# Shaping an antibody against a Ferrimonas DUF2750 protein

A phenylalanine sits on one helix of the DUF2750 domain-containing protein from Ferrimonas, a large nonpolar ring with acidic and basic side chains close by. The starting binder, an antibody Fv of 220 residues, was modelled with both of its chains against that ring. All structures and outcomes here were computed, so any effect on binding is a prediction and not a laboratory result.

The target sequence, which may be one domain of the protein: MINMNTVSDTVKRFVDATFEGRGFWGLTKGDEWVICDSAQFENADVLPLWSSESAAREHCVEEWEEYEVAMIPLEDFFEIWLNELNQDGVLIGCDWQLSLDGEEIDAMELAKLYQA

The starting Fv: VH: DVQLQESGPSLVKPSQTLSLTCSVTGDSIASGYWSWIRKFPGNRLEYMGYVNEDDDTYYNPSLKSRISITRDTSKNQYYLDLNSVTTEDTATYYCANGLLNYWGQGTLVTVSA VL: DIVLTQSPATLSVTPGNSVSLSCRASQSVSISLHWYQQKSHESPRLLIKFAKYLQSGIPSRFSGSGSGTDFTLSINSVETEDFGMYFCQQDYDRPRTFGGGTKLEIK

Here is the predicted structure of the unmutated complex.
């Protein structure tokens, strides 16, 4: 049972902003999405996502300079992505800053926050 | 847990500004999205708009420039101002969070000469 | 604006019988269709999110189905506390809109 009062402000904002904006923004090159190593778990991957196009675009620098922003529609996240992310054990990075220090959350746990 | 409560006048005269307050307990409005909805006589619901943690707003085009939604994080309150009201603005006004899963009790505002 | 048309406007049922309430969207809203109950003198209560996901604390006799333009809320074996108004709501496209409601009343 997830209580919004115990969720960090970053994840709360991410949920509300992606719900209102109808999707998630990530970085792609061709069909490849940016994936990072988890700071919490060895051998776990993180899909960093942003709640706005402009926030994601700020990360198209240095090693990600040739990446472009792309949106995952909110409905596609629930119908398609969630199952694959869960099967692969991929976490979600929520509105990471340029330092790339930020919140990581299990995809199924994130999904529960939209259903309150 | 999370509770929202509307307050303000129940009677407003035409051409005046309708001003309402939503007081939030159990959560902080310093983050997230905070909405206003109204229900007209006859059970028609209308989403009015929101304010978020960056003070960005969305307003339903049906309200044009008559609506303003603002907040005061030090009081954990956010506000609705609706200018130049007419009798057609008579409705029950609700505050709610961005996901619309927590609603206030609603406050009836009658616009009448 | 996306128009949500709910039918029937009024549905009379004897407790113990099952009912289905319809919501049709003027264009596709994918799965972004949610159901609320509102009883007299109360605020709306979320029942179903994303067409089919039952909210915590809502009895299992409630279920939802559909996607795109045609959605159904089903109540299996209606109980006396279920009487009231039911609204669908979409947030696929702006502005968010609500259906006109179905009144569920005792037969």
């Amino acid at each position: 049972m997830i209580n919004m009062n115990t969720v960090s402000d970053t994840v709360k904002r991410f949920v509300d902003a992606t719900f209102e904006g109808r999707g998630f923004w990530g970085l792609t090159k061709g069909d490849e999405w940016v994936i990072c190593d988890s700071a919490q778990f060895e051998n776990a991957d993180v899909l960093p996502l942003w709640s706005s196009e402009s926030a994601a675009r700020e990360h198209c620098v240095e090693e990600w300079e040739e990446y472009e922003v792309a949106m995952i529609p909110l409905e596609d996240f629930f119908e398609i992505w969630l199952n694959e992310l869960n099967q692969d054990g991929v976490l979600i990075g929520c509105d990471w800053q340029l330092s790339l220090d930020g919140e990581e959350i299990d995809a199924m746990e994130l999904a529960k926050l939209y259903q309150a | 847990d999370v509770q929202l409560q509307e307050s303000g006048p129940s009677l407003v005269k035409p051409s005046q500004t309708l001003s309402l307050t939503c007081s939030v307990t159990g959560d902080s409005i310093a983050s997230g999205y905070w909405s206003w909805i109204r229900k007209f006589p006859g059970n028609r619901l209308e989403y009015m708009g929101y304010v978020n943690e960056d003070d960005d707003t969305y307003y339903n085009p049906s309200l044009k420039s008559r609506i303003s939604i603002t907040r005061d994080t030090s009081k954990n309150q956010y506000y609705l101002d609706l200018n130049s009201v007419t009798t057609e603005d008579t409705a029950t006004y609700y505050c709610a969070n961005g996901l619309l899963n927590y609603w206030g009790q609603g406050t009836l505002v009658t616009v009448s000469a | 604006d996306i128009v949500l048309t709910q039918s029937p406007a009024t549905l009379s049922v004897t407790p113990g019988n099952s009912v289905s309430l319809s919501c049709r969207a003027s264009q596709s809203v994918s799965i972004s269709l949610h159901w609320y109950q509102q009883k007299s003198h109360e605020s709306p209560r979320l029942l179903i999110k994303f067409a089919k996901y039952l909210q915590s604390g809502i009895p299992s006799r409630f279920s939802g189905s559909g996607s795109g333009t045609d959605f159904t809320l089903s109540i299996n074996s209606v109980e006396t506390e279920d009487f009231g108004m039911y609204f669908c709501q979409q947030d696929y496209d702006r502005p968010r809109t609500f259906g006109g409601g179905t009144k569920l009343e005792i037969k």

Numbering runs sequentially along each chain, without an antibody numbering scheme. Binder residues carry VH or VL, and all others belong to the target. At each step, a script made one substitution in the working design, the best so far, and the variant was compared with it.

## Step 1: VH L99A

VH L99A, in CDR-H3, was far inferior to the starting design by the score. The leucine had rested against V15, F19 and Y114, and with alanine the complex could no longer be modelled reliably. A lone methyl group probably could not fill the nonpolar space among those three side chains. The leucine stayed.

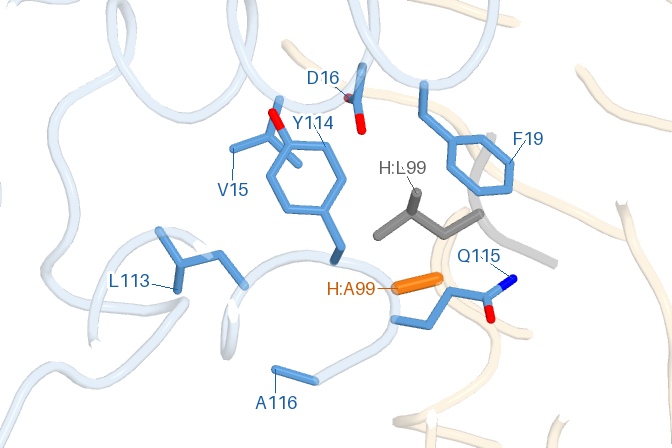
VH L99A near the target's V15, F19 and Y114, with the old side chain in gray, the new one in orange and target residues in blue. These views use one predicted model apiece and draw its polar contacts as dashes; the discussion ignores those that don't recur across predictions.

## Step 2: VH G26S

By the score, VH G26S in CDR-H1 was superior, and it became the working design. Glycine and serine both only grazed N5, so local contacts did not explain the gain.

The differences lay at the target's C-terminus. VL Q55 moved its hydrogen bond from the backbone of Q115 to that of A116, and VL S56 gained a backbone-to-backbone hydrogen bond with A116. Serine is less flexible than glycine and may have nudged the overall fit.

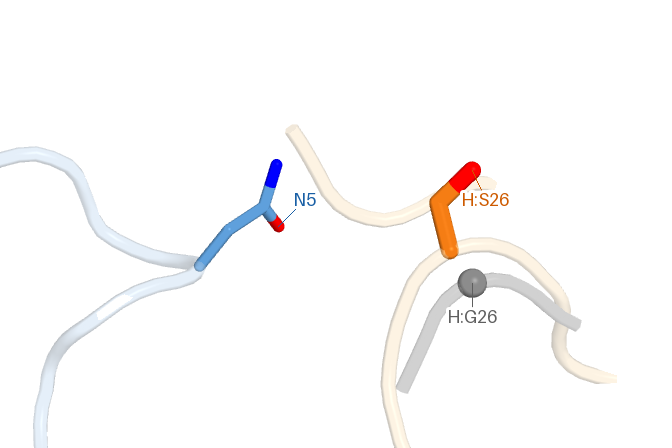
VH G26S beside the target's N5.

## Step 3: VL R96Y

Putting tyrosine into CDR-L3 with VL R96Y gave a far inferior score. The arginine had formed a salt bridge with E20, while the variant had no dependable docked structure. Tyrosine can donate a hydrogen bond, but it offers a carboxylate no positive charge, which was a likely cause. The substitution was dropped.

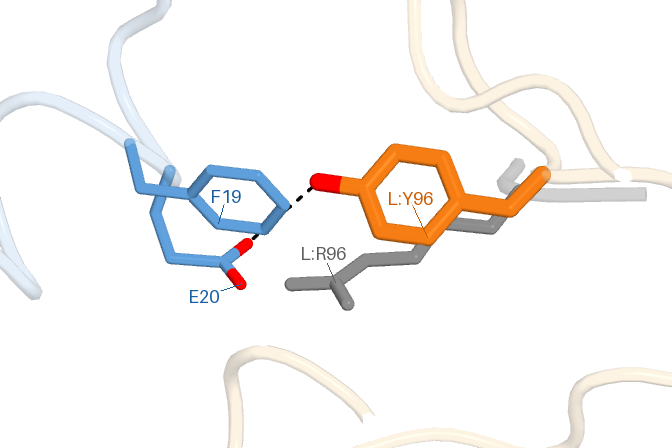
VL R96Y with the target's F19 and E20.

## Step 4: VH L100R

VH L100R, in CDR-H3, proved superior by the score. The leucine had made no lasting contact with the target, whereas arginine formed a salt bridge with D16. That new pair plausibly outweighed two repulsions that appeared with it, one between the arginine and K12 and another between VH E53 and D16.

The wider interface shifted too. VL I31 gained contact with F78, and VL K49 with Q115. Hydrogen bonds involving backbone were lost between VH S28 and K12 and between VH Y33 and D16, and VH L99 lost contact with Y114. The working design now carried VH G26S and VH L100R.

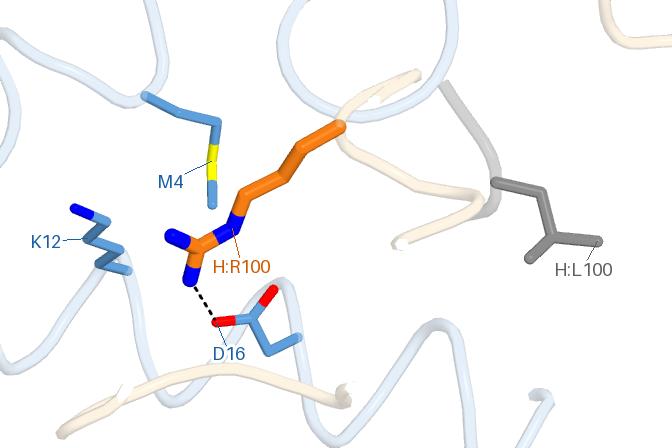
VH L100R with the target's M4, K12 and D16, the old binder overlaid on the new pose.

## Step 5: VH Y33W

The score rated VH Y33W, in CDR-H1, far inferior. Tryptophan lay against D16, A17 and E20 just as tyrosine had, so its own contacts gave no explanation. Elsewhere, VL F50 lost contact with Q115, and the two like-charge pairs from step 4 separated. The larger ring may have shifted how the Fv sat on the helix. Tyrosine was retained.

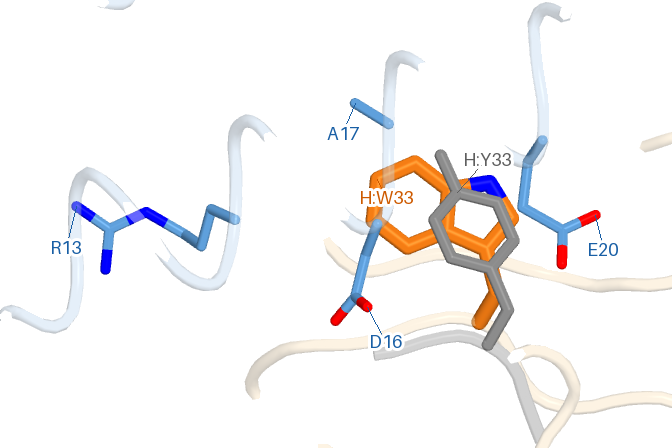
VH Y33W alongside the target's R13, D16, A17 and E20.

## Step 6: VH Y50F

VH Y50F, in CDR-H2, left the score essentially unchanged. Tyrosine had pressed against E20, and phenylalanine, which lacks the hydroxyl, only brushed it. That closer contact seemed to contribute little. With nothing gained, the working design kept its tyrosine.

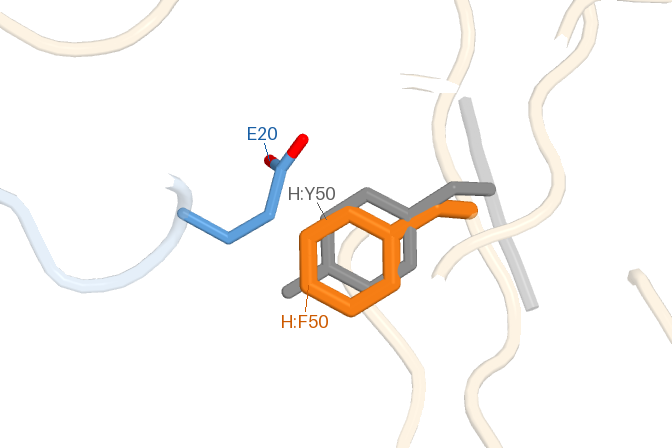
VH Y50F next to the target's E20.

## Step 7: VH S31A

With VH S31A in CDR-H1, the score was about level. The serine had hydrogen-bonded to K12 in the starting design, but by this point it only skimmed K12 and D16. Alanine kept a faint touch on D16. The hydroxyl apparently had little left to do, and the substitution was not adopted.

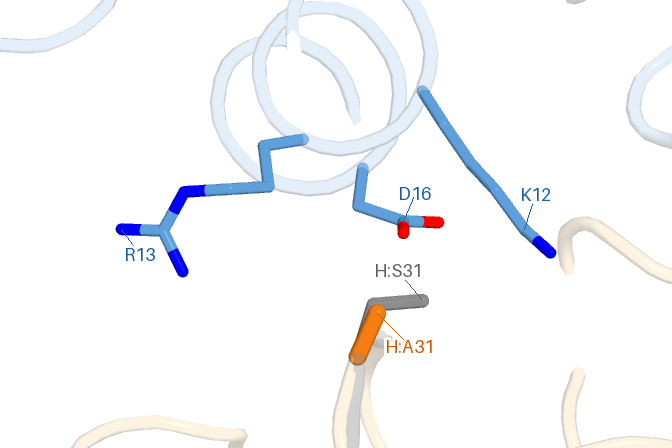
VH S31A near the target's K12, R13 and D16.

## Step 8: VL R96A

VL R96A was far inferior by the score. Alanine removed the charge that had paired with E20, along with most of the side chain, and no trustworthy pose emerged. Since a small residue failed as the bulky tyrosine had, crowding alone was an unlikely explanation. The missing salt bridge fitted both results, and arginine stayed.

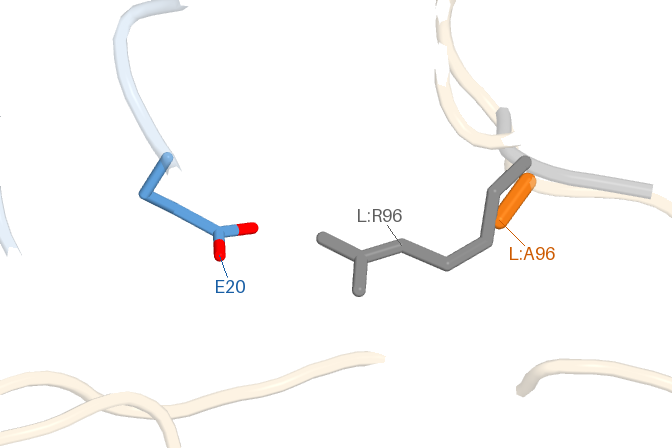
VL R96A and the target's E20, with the variant superimposed on the earlier design's pose.

## Step 9: VH R100K

Exchanging one base for another in VH R100K produced an inferior score. Arginine had bridged to D16 while lying close to K12, but lysine held no persistent target contact. VH E53 also ceased to lie close to D16. Positive charge alone appeared insufficient, perhaps because the bridge needed arginine's extra reach and broad guanidinium group. The lysine was discarded.

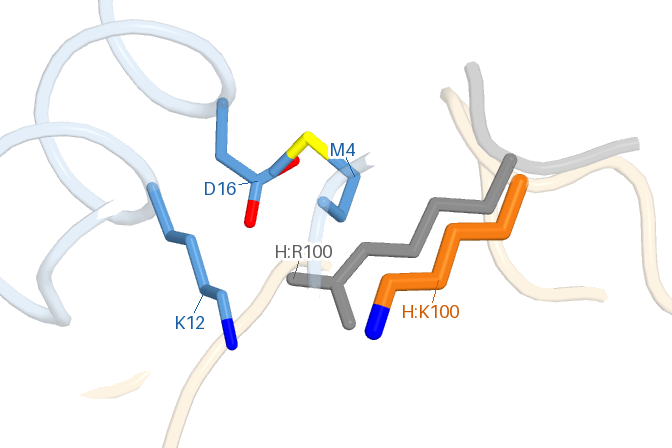
VH R100K with the target's M4, K12 and D16.

## Step 10: VL I31M

VL I31M, in CDR-L1, scored as far inferior and was set aside. Isoleucine had nestled against E75, F78 and E79 on a second target helix, while the methionine variant could not be placed with confidence. Both side chains are hydrophobic, so shape was the likelier issue. Isoleucine is compact and branched near the backbone, whereas methionine is longer and more flexible.

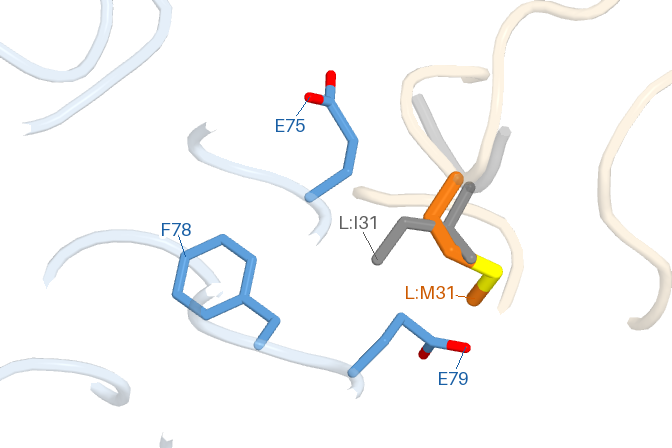
VL I31M by the target's E75, F78 and E79, with the variant overlaid on the earlier design's pose.

## Step 11: VL F50Q

For VL F50Q, in CDR-L2, the score was far inferior. The phenylalanine had touched F19, L74, F78, Y114 and Q115, spanning three helices. Glutamine kept only F78. A polar amide was probably a poor replacement for a flat hydrophobic ring in this largely nonpolar patch, and the working design kept the ring.

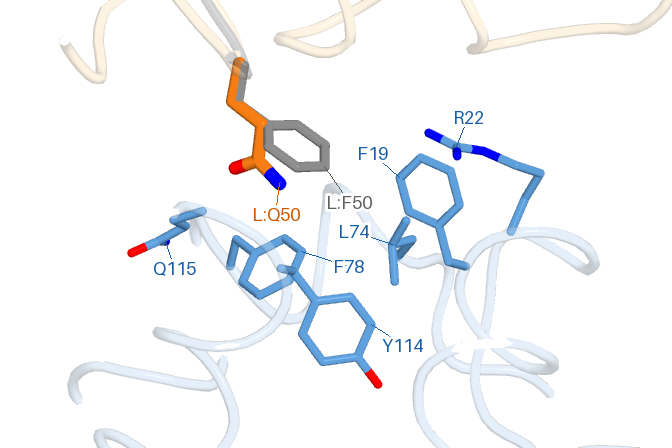
VL F50Q among the target's F19, R22, L74, F78, Y114 and Q115.

## Step 12: VL R96G

Removing the side chain with VL R96G made the design far inferior by the score. Nothing remained at this position to pair with E20, and again the model found no convincing pose. Glycine may also have loosened the loop, but the loss of the salt bridge was what it shared with tyrosine and alanine. It was rejected too.

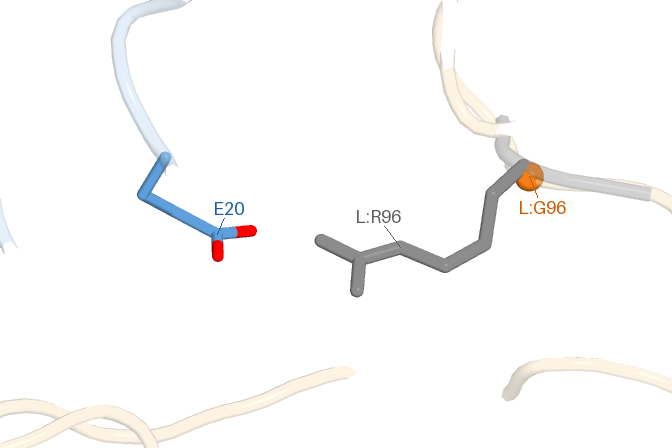
VL R96G and the target's E20, with the variant placed on the earlier design's pose.

## Step 13: VL D91F

VL D91F, in CDR-L3, came out far inferior by the score. Aspartate had lain against R22, forming both a salt bridge and a backbone hydrogen bond with it. Phenylalanine kept the hydrogen bond but gave up the bridge and leaned on F19 instead.

VL Y92 gained a backbone hydrogen bond to R22, and VH E53 moved away from D16. Neither these changes nor the new aromatic contact seemed to repay the lost charge pair, so aspartate remained.

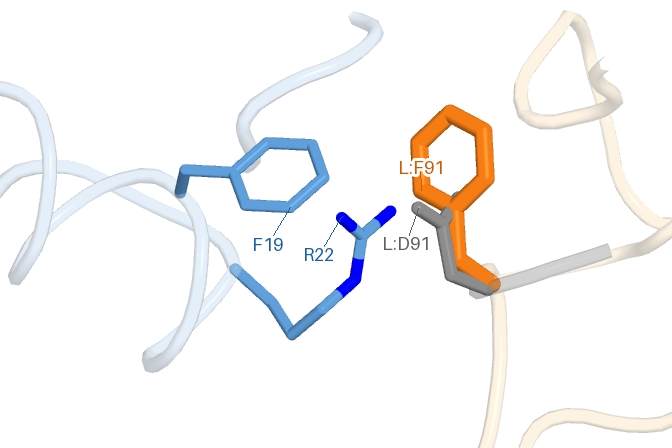
VL D91F with the target's F19 and R22.

## Step 14: VH Y33K

The VH Y33K variant was far inferior by the score. Tyrosine had covered D16, A17 and E20, and with lysine the docking became uncertain. A positive charge might look well suited to two acids, but together with the tryptophan result, this suggested that the spot favored a ring of tyrosine's size and shape. The working design was unchanged.

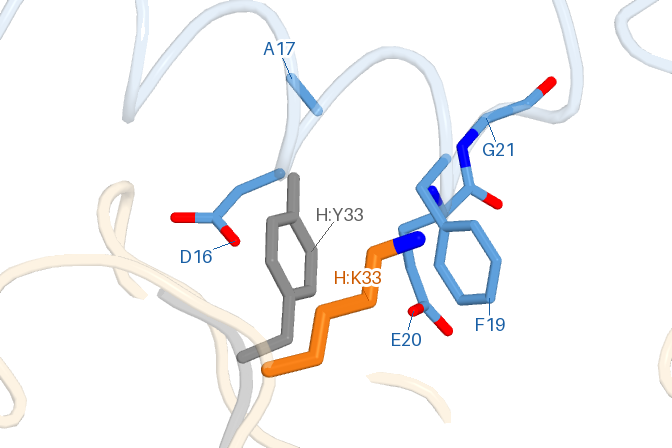
VH Y33K near the target's D16, A17, F19 and E20, with the variant superimposed on the earlier design's pose.

## Step 15: VL S32G

By the score, VL S32G in CDR-L1 was inferior. Serine had sat against E75 and hydrogen-bonded to both it and R22, a dual role that suits a hydroxyl able to donate and accept. Glycine made only a glancing contact with E75. A new salt bridge between VL K52 and E79 apparently fell short of compensating, and serine was kept.

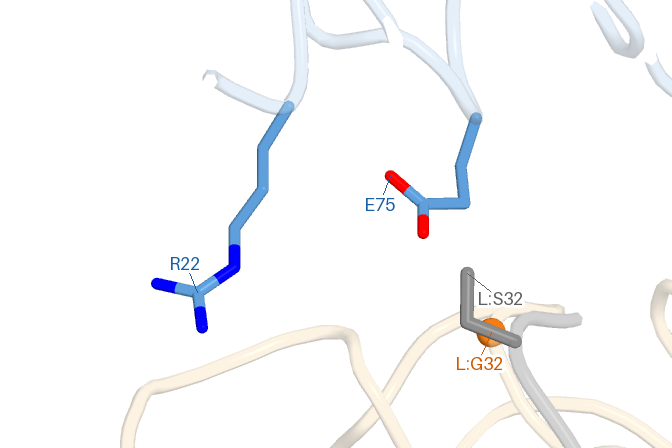
VL S32G beside the target's R22 and E75.

## Step 16: VL Y92R

VL Y92R, in CDR-L3, scored much the same as the working design. Arginine preserved tyrosine's contact with E75 and added a salt bridge to it, while VL Y53 lost its hydrogen bond to Q115. The changes may have cancelled, or the new bridge may simply have been worth little. The substitution was not carried forward.

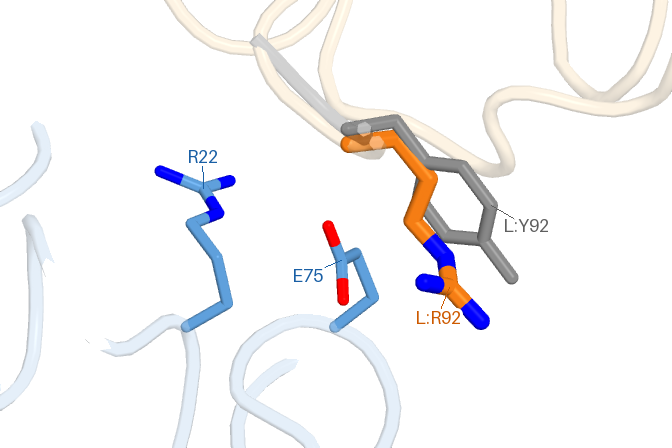
VL Y92R with the target's R22 and E75.

## Step 17: VH R100Q

VH R100Q gave a far inferior score and was not kept. Neutral glutamine lost the salt bridge to D16 and found no stable contact of its own. Its neighbor VH L99 also came away from V15 and D16, which may explain why the drop was larger than with lysine. A salt bridge between VL R94 and E20, and the easing of the like-charge pairs, did not rescue the variant.

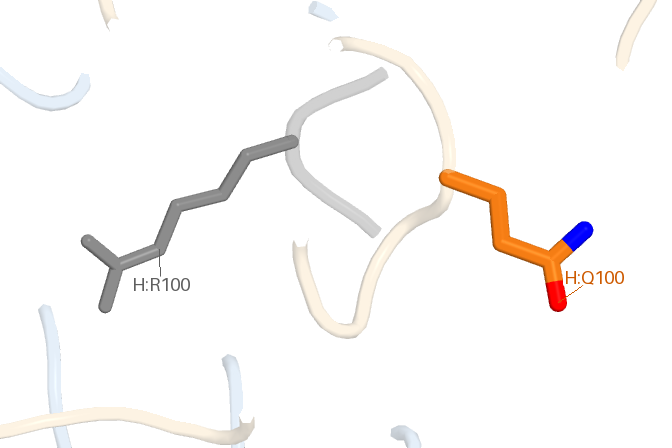
Close-up of VH R100Q, with the old binder overlaid on the new pose and no target residue near enough to be drawn.

## What this target wants from a binder

The best design overall was the one from step 4, carrying VH G26S and VH L100R. It was far superior to the start by the score, and its interface was predicted with confidence.

Its sequence: VH: DVQLQESGPSLVKPSQTLSLTCSVTSDSIASGYWSWIRKFPGNRLEYMGYVNEDDDTYYNPSLKSRISITRDTSKNQYYLDLNSVTTEDTATYYCANGLRNYWGQGTLVTVSA VL: DIVLTQSPATLSVTPGNSVSLSCRASQSVSISLHWYQQKSHESPRLLIKFAKYLQSGIPSRFSGSGSGTDFTLSINSVETEDFGMYFCQQDYDRPRTFGGGTKLEIK

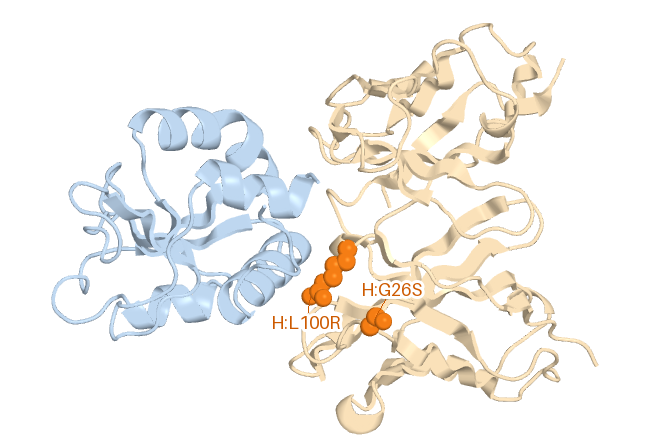
The whole final complex, with the target in pale blue, the binder in pale orange and the side chains at VH G26S and VH L100R as orange spheres.

The predictions favored hydrophobic side chains around F19: leucine at VH 99, which also met V15, and phenylalanine at VL 50, which reached L74, F78 and Y114. Shape appeared to matter nearby, with isoleucine preferred at VL 31 and tyrosine at VH 33.

Around those contacts, the predictions favored specific polar partners: arginine at VL 96 for E20, aspartate at VL 91 for R22, and serine at VL 32 for R22 and E75. At VH 100, arginine was the only residue tried that held D16. Serine was preferred to glycine at VH 26 for reasons the contacts left unclear, while VH 31, VH 50 and VL 92 each tolerated the one substitution tested.

The changes to avoid, by these predictions, were shrinking the hydrophobic contacts or making them polar, removing the partners of D16, E20 or R22, and assuming that similar residues were interchangeable. Tryptophan for VH Y33, methionine for VL I31 and lysine for VH R100 all looked conservative, and all weakened predicted binding.